The starting design is a 69-residue, three-helix minibinder set against a helix-hairpin-helix DNA-binding motif class 1 domain-containing protein from an unclassified Stygiobacter. Every structure and binding effect described here comes from computation rather than measurement.

The starting binder: PIDIEKMMDRVLDIVKKIKDPEKVEELVDQLPDIIDDADDELGDDNELWIEIKPELVRIVLRIKARNNS

The target: MAVKDSVEKRVASINELLDFGSGKKKVAEIPVPKSLSAVVNINTASVPQLTSLPGIGLKTAENILAYRKKNGKFSRADQLLNIKGVGKAKLAKLREHIKFE

Here is the predicted structure of the unmutated complex.
């Protein structure tokens, strides 16, 4: 409880710094999904959407996007093993949360 | 183990320094590493991390959008 409140205050402070330091706010909020229960289309997902997956942070999400741009659409889950930071254990967890369309 | 409070202090300190144009590119690169390291260790087993990860991702993406305009 107390740790969560402290962390939320820090998030609020960071957002205030970003808002204050901007002469013009970018009006559109960048949507970042909160739920891990949503199924993510690996071939169409944006970097923020990819980060909703377990074990997929910003660098890993960017690596996925770069792979997709270089090699084309993913057709098989095991192709994700080519992504730095995605091993067999992580892939097994990811299978529940991904699709290929 | 990663202490989420200390991690947030690091992030806050980095954000404060973004005003320095000589350090902006370097600082923007550090934040994704912090997020990936925390996510690798905490994953989906930490309720607090699950709740704050999207906020941190949004913060980094907002910073990158500002710097790329």
């Amino acid at each position: 409880m107390a740790v969560k409140d402290s962390v939320e205050k820090r998030v609020a402070s960071i957002n205030e710094l970003l808002d204050f330091g901007s002469g013009k706010k970018k009006v559109a909020e960048i949507p970042v999904p909160k739920s891990l229960s949503a199924v993510v289309n690996i071939n169409t997902a944006s970097v923020p959407q990819l980060t909703s997956l377990p074990g997929i942070g910003l660098k890993t999400a960017e690596n996925i996007l770069a792979y997709r741009k270089k090699n084309g659409k993913f057709s098989r889950a095991d192709q994700l093993l080519n992504i730095k930071g995605v091993g067999k254990a992580k892939l097994a967890k990811l299978r529940e949360h991904i699709k290929f369309e | 183990p990663i202490d989420i409070e200390k991690m947030m202090d690091r992030v806050l300190d980095i954000v404060k320094k973004i005003k320095d144009p000589e350090k902006v590119e370097e600082l923007v690169d550090q934040l994704p590493d912090i997020i990936d390291d925390a996510d690798d260790e905490l994953g989906d087993d930490n309720e607090l991390w699950i709740e704050i990860k999207p906020e941190l991702v949004r913060i980094v993406l907002r910073i990158k959008a500002r710097n790329n305009s």

The binder's first helix lies along the target's Val7, Arg10 and Ile14. Its second brings aspartates to the target's stretch from Gly55 to Thr60, and its third reaches across Leu18, Ile30, Val32 and Leu58. Each design is built on and compared with the template, the best binder so far, and edits always name binder residues.

Does Leu27Arg + Ile52Leu help, hurt or make no difference? It is predicted to be neutral, so the template stays. Position 27, in the second helix, makes no lasting contact with either side chain. In the third helix, Leu52 rests on the target's Val7 just as isoleucine does, one hydrophobic shape replacing another.

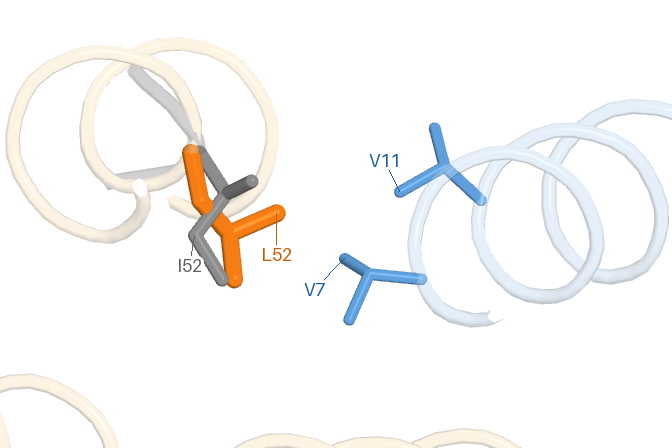
Ile52Leu beside the target's Val7 and Val11, with the old side chain gray, the new one orange and target residues blue. Dashes in these pictures mark polar contacts in a single prediction; only those that persist from model to model count as bonds in the text.

How does Asp44Val + Pro54Tyr + Arg62Trp stack up against the template? It falls behind in predicted binding. Val44, in a binder loop, cannot keep aspartate's salt bridge to the target's Lys93. Tyr54 adds contact with the target's Pro33, and Trp62 with its Val27, but arginine's hydrogen bond to the target's Asn15 and salt bridge to Asp19 disappear. The binder's Arg58 and Arg66 also lose hydrogen bonds to the target backbone, so the added bulk may disturb how the third helix sits.

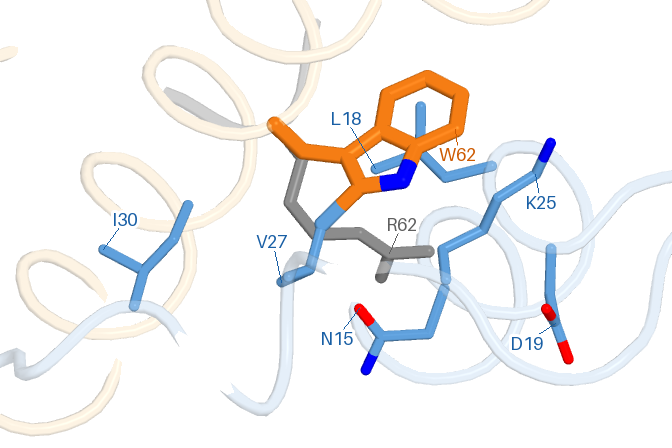
Arg62Trp among the target's Asn15, Leu18, Asp19 and Val27.

Should Glu5Ile + Asp36Gln + Arg66Asn bind worse than the template? No, the prediction is about the same, and the template stands. Ile5 still touches the target's Val3 but drops a hydrogen bond to Ser6, while the short Asn66 only grazes the target's Leu18 and Ser22. Asp36 hydrogen-bonds to the target backbone from Leu58 to Thr60; Gln36 uses Gly55 and Gly57 instead and retains the bond to Thr60's side chain. That substitute network may be why little changes.

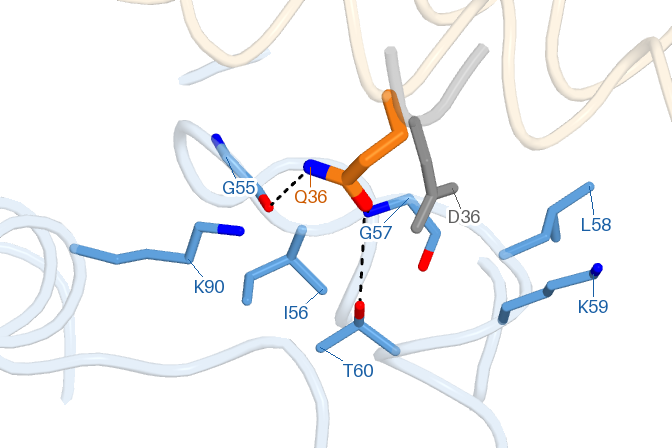
Asp36Gln against the target's stretch from Gly55 to Thr60.

What does Ile52Ser + Leu61Trp do to affinity? It lowers predicted affinity sharply, and the binder cannot be placed reliably. In the template, Ile52 covers the target's Val7, and Leu61 fits against its Ile30 and Pro48. Serine offers little hydrophobic surface and tryptophan needs much more room, so either could be responsible.

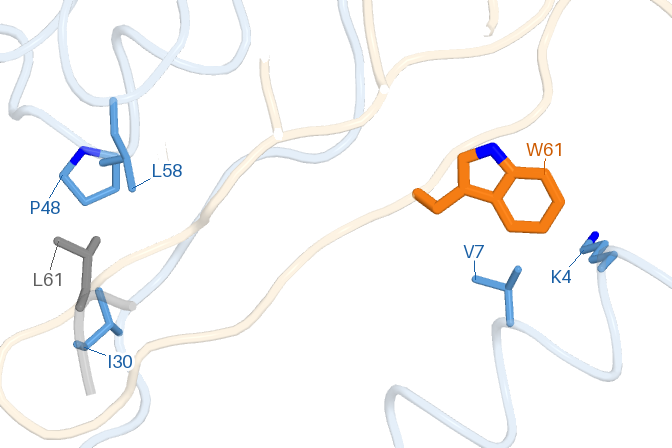
Leu61Trp near the target's Ile30 and Pro48, with the variant laid onto the template's pose.

Is Pro32Trp + Asp44Tyr + Pro54Met helpful, harmful or neutral? It is predicted to hurt. Trp32, in the second helix, keeps contact with the target's Leu58 but not Lys59, which also loses its salt bridge to the binder's Asp33. Tyr44 leaves the target's Pro54 and Lys93 to bond with the backbone of Leu36, and Met54 touches the target's Val32 but no longer Lys34. The new contact apparently does not repay the lost charge pairs.

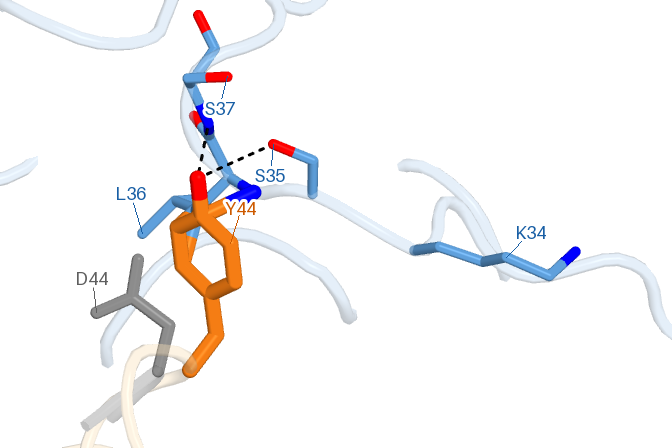
Asp44Tyr near the target's Lys34 to Ser37, with the old binder laid onto the new pose.

Where does Glu5His + Asp39Ser + Lys53Met stand relative to the template? Far behind in the prediction, with no trustworthy pose. The template's Asp39 hydrogen-bonds to the backbone of the target's Gly55 and Ile56, and its Lys53 to that of Thr51, Leu53 and Ile56. Serine is shorter and uncharged, and methionine cannot donate such bonds. Losing this grip on the target loop is a plausible cause, though His5 also replaces the partner of the target's Ser6.

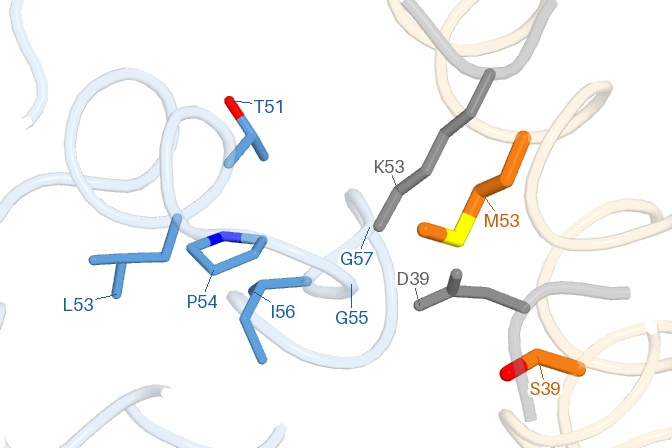
Lys53Met and Asp39Ser around the target's Thr51 and Leu53 to Gly57.

Would Leu12Glu + Pro32Lys + Ile50Val be expected to bind more weakly? No, it should bind better, and it becomes the template. In the first helix, Glu12 keeps leucine's contact with the target's Ile14 and adds a salt bridge to Arg10. Lys32 lies along the target's Leu58 and Lys59, as proline does, and also pairs with its Glu62. Val50 merely brushes the target's Ser35, while the binder's Asp29 gains a salt bridge to Lys59. Better charge matching is the likely explanation, though no edit is tested alone.

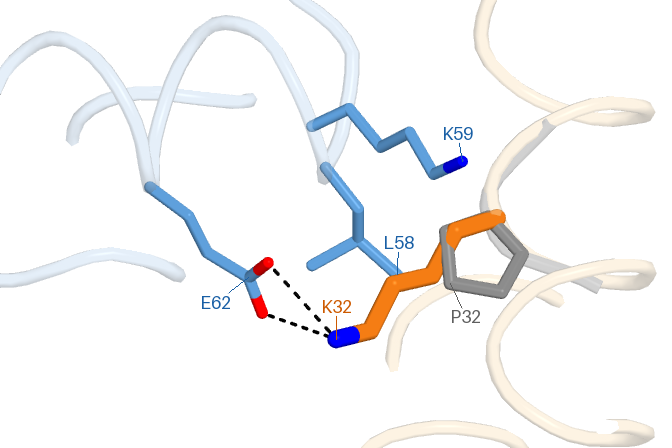
Pro32Lys with the target's Leu58, Lys59 and Glu62.

What happens to affinity with Asp36Tyr + Glu51Arg + Lys64His? The predicted value drops steeply, and no dependable pose emerges. Arg51 removes a negative charge near the target's Glu8, which sounds useful, but His64 replaces a lysine paired with the target's Glu62. Tyr36 puts a large ring where aspartate caps the start of a target helix. Since glutamine appears tolerated there, the ring's size or shape may matter more than the lost charge.

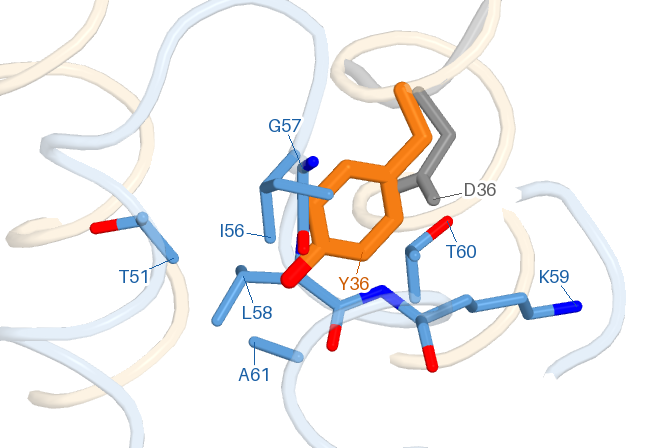
Asp36Tyr near the target's Gly57 to Thr60, with the variant laid onto the template's pose.

How would you rate Ile52Leu + Arg62Phe? It is predicted to help, and both edits pass into the new template. Arg62, which by now only skims the target, gives way to a ring nestled among the target's Leu18, Ser22, Lys25, Lys26, Val27 and Ile30. The binder's Arg58 also settles against Val27, Ala28 and Ile30. Leu52 simply keeps the contact with the target's Val7 and belongs to an earlier neutral design, so phenylalanine is the likelier contributor. Tryptophan's poorer showing may reflect its larger ring or its accompanying edits.

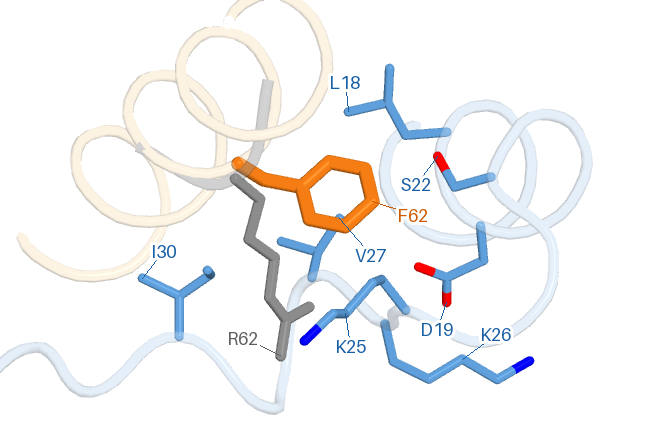
Arg62Phe among the target's Leu18, Ser22, Lys25, Lys26, Val27 and Ile30.

How does Glu5Arg + Lys32Arg + Glu51Leu compare with this template? Its modelled binding is weaker. Arg32 reproduces lysine's contacts, including the bridge to the target's Glu62. Arg5 loses the target's Val3 and brings positive charge near Arg10. Leu51 escapes the repulsion from the target's Glu8 but gives up a salt bridge to Lys4. Suspicion therefore falls more on positions 5 and 51.

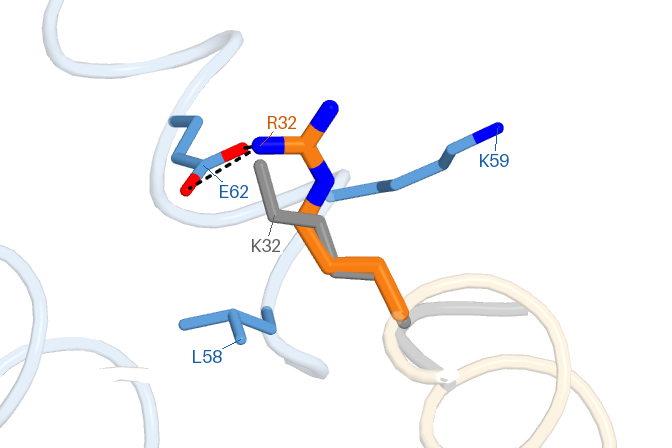
Lys32Arg with the target's Leu58, Lys59 and Glu62.

Should we expect weaker binding from Glu51Met + Glu55Ile + Phe62Thr? Yes, the prediction is much worse. Met51 touches the target's Lys4 without a salt bridge, and Ile55 keeps glutamate's contact with the target's Val11. Thr62 reaches only the target's Phe20, while the binder's Arg58 slips off Ala28 and Ile30. Threonine is probably too small to fill the ring's place.

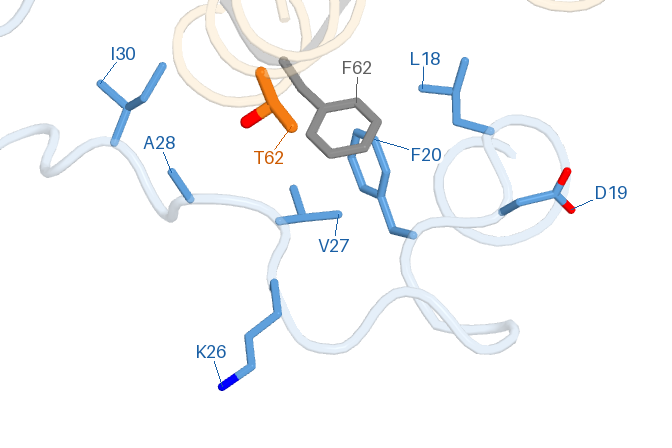
Phe62Thr near the target's Leu18, Phe20, Val27 and Ile30.

What does Asp44Pro + Phe62Arg do to binding strength? It greatly reduces it in the model. Pro44 keeps the loop's contact with the target's Pro54, though it may stiffen the backbone. Arg62 bonds to the target's Asn15 and Asp19 but abandons the ring's site, and the binder's Arg58 loses Val27 and Ala28. Exposed polar bonds seem a poor exchange for that packing.

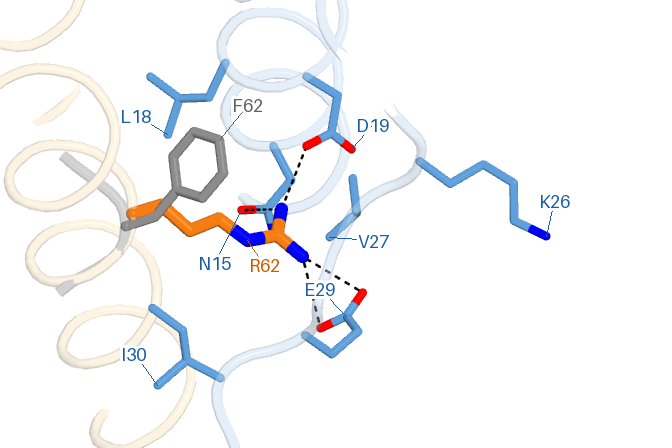
Phe62Arg near the target's Asn15, Leu18, Asp19 and Val27.

Does Glu26Lys + Val28Ile help, hurt or do neither? Neither, according to the prediction, and the template is retained. Both positions lie in the second helix and have no persistent target contact before or after, which probably explains why even a charge reversal goes unnoticed.

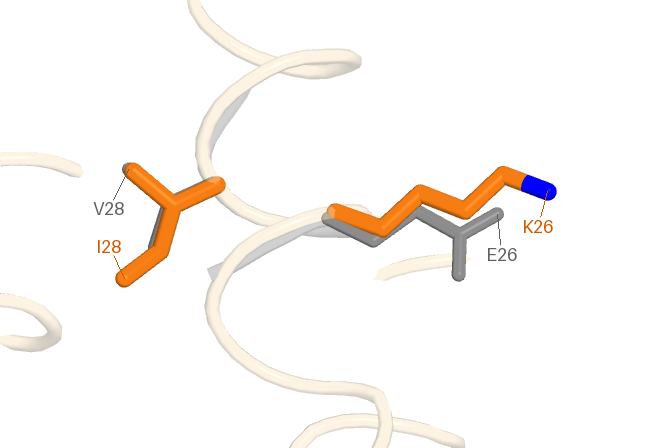
Glu26Lys and Val28Ile, with no target residue near enough to draw.

How does Lys32Asp + Arg58Glu + Phe62Glu measure up? It trails far behind in predicted binding. Asp32 faces the target's Glu62 with a like charge in place of a salt bridge. Glu58 loses arginine's packing and its hydrogen bonds to the backbone of the target's Ile30 and Val32, which a carboxylate cannot donate. The binder's new Glu62 finds the target's Lys25 and Phe20 but gives up the ring's broad packing. All three plausibly contribute.

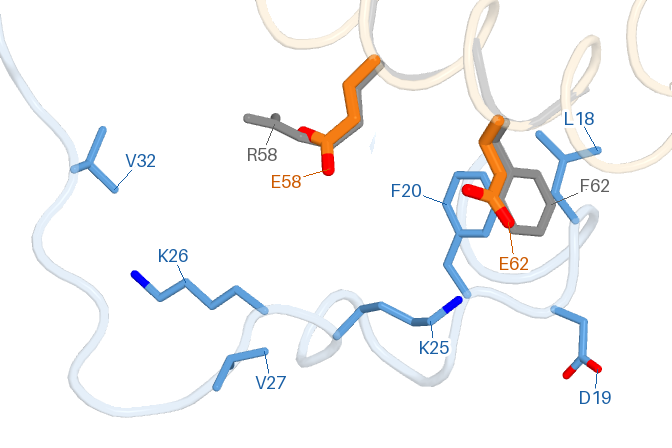
Phe62Glu and Arg58Glu near the target's Phe20, Lys25, Val27 and Val32.

Is Lys17Leu + Phe62Arg likely to bind worse than the template? Yes, far worse by prediction. Position 17, in the first helix, has no regular target contact either way. Arg62 again bonds to the target's Asn15 and Asp19, and touches Leu18 and Val27, but misses the rest of the ring's site. Two large losses sharing this edit strengthen the case for phenylalanine.

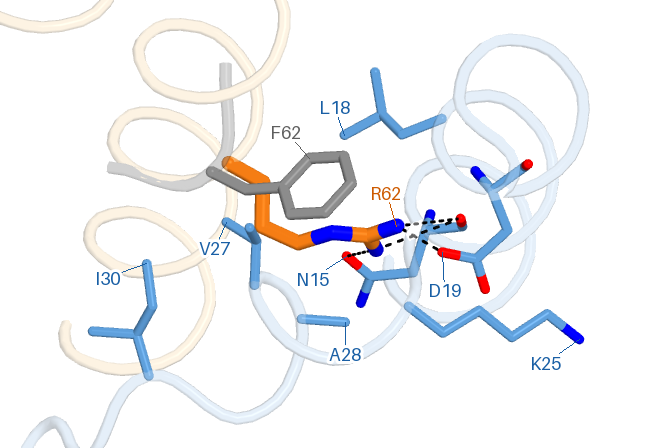
Phe62Arg with the target's Asn15, Leu18, Asp19, Val27 and Ile30.

What effect does Glu12Asn + Val57Thr have on affinity? It is predicted to lower it. The shorter, neutral Asn12 loses the salt bridge to the target's Arg10 and scarcely reaches Ile14. Thr57 still meets the target's Val32 and Leu58 but loses Thr51, and it brings a hydroxyl into a largely hydrophobic spot. Either change could account for the decline.

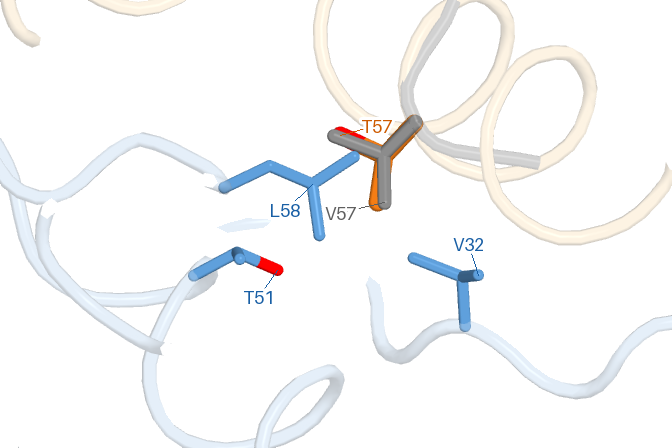
Val57Thr against the target's Val32, Thr51 and Leu58.

The best design overall carries Leu12Glu + Pro32Lys + Ile50Val + Ile52Leu + Arg62Phe. It is predicted to bind far better than the start, with a confidently modelled interface.

Its sequence: PIDIEKMMDRVEDIVKKIKDPEKVEELVDQLKDIIDDADDELGDDNELWVELKPELVRIVLFIKARNNS

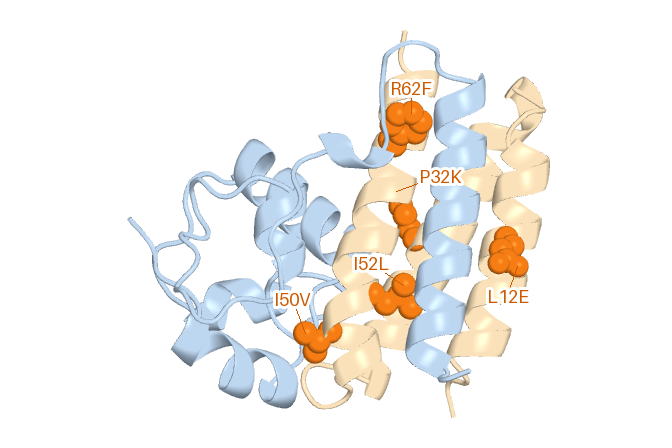
The whole final complex, with the target pale blue, the binder pale orange and side chains that differ from the start as orange spheres.

What, then, does this target want? The predictions most clearly favor phenylalanine at binder position 62, against the target's Leu18, Val27 and Ile30, with Arg58 alongside bonding to the target backbone. They favor moderately sized hydrophobic side chains at binder positions 52, 57 and 61, and hydrogen bonding from the binder's Asp36, Asp39 and Lys53 to the target's stretch from Thr51 to Thr60. Around the edges they favor matched charges: binder Glu12 with target Arg10, binder Glu51 with target Lys4, and binder Lys32 and Lys64 with target Glu62.

They argue against small or charged replacements for the binder's Phe62, bulky rings at its positions 36 and 61, polar groups at 52 and 57, and acids at 32 and 58. Because the edits come in combinations, each of these preferences remains an inference.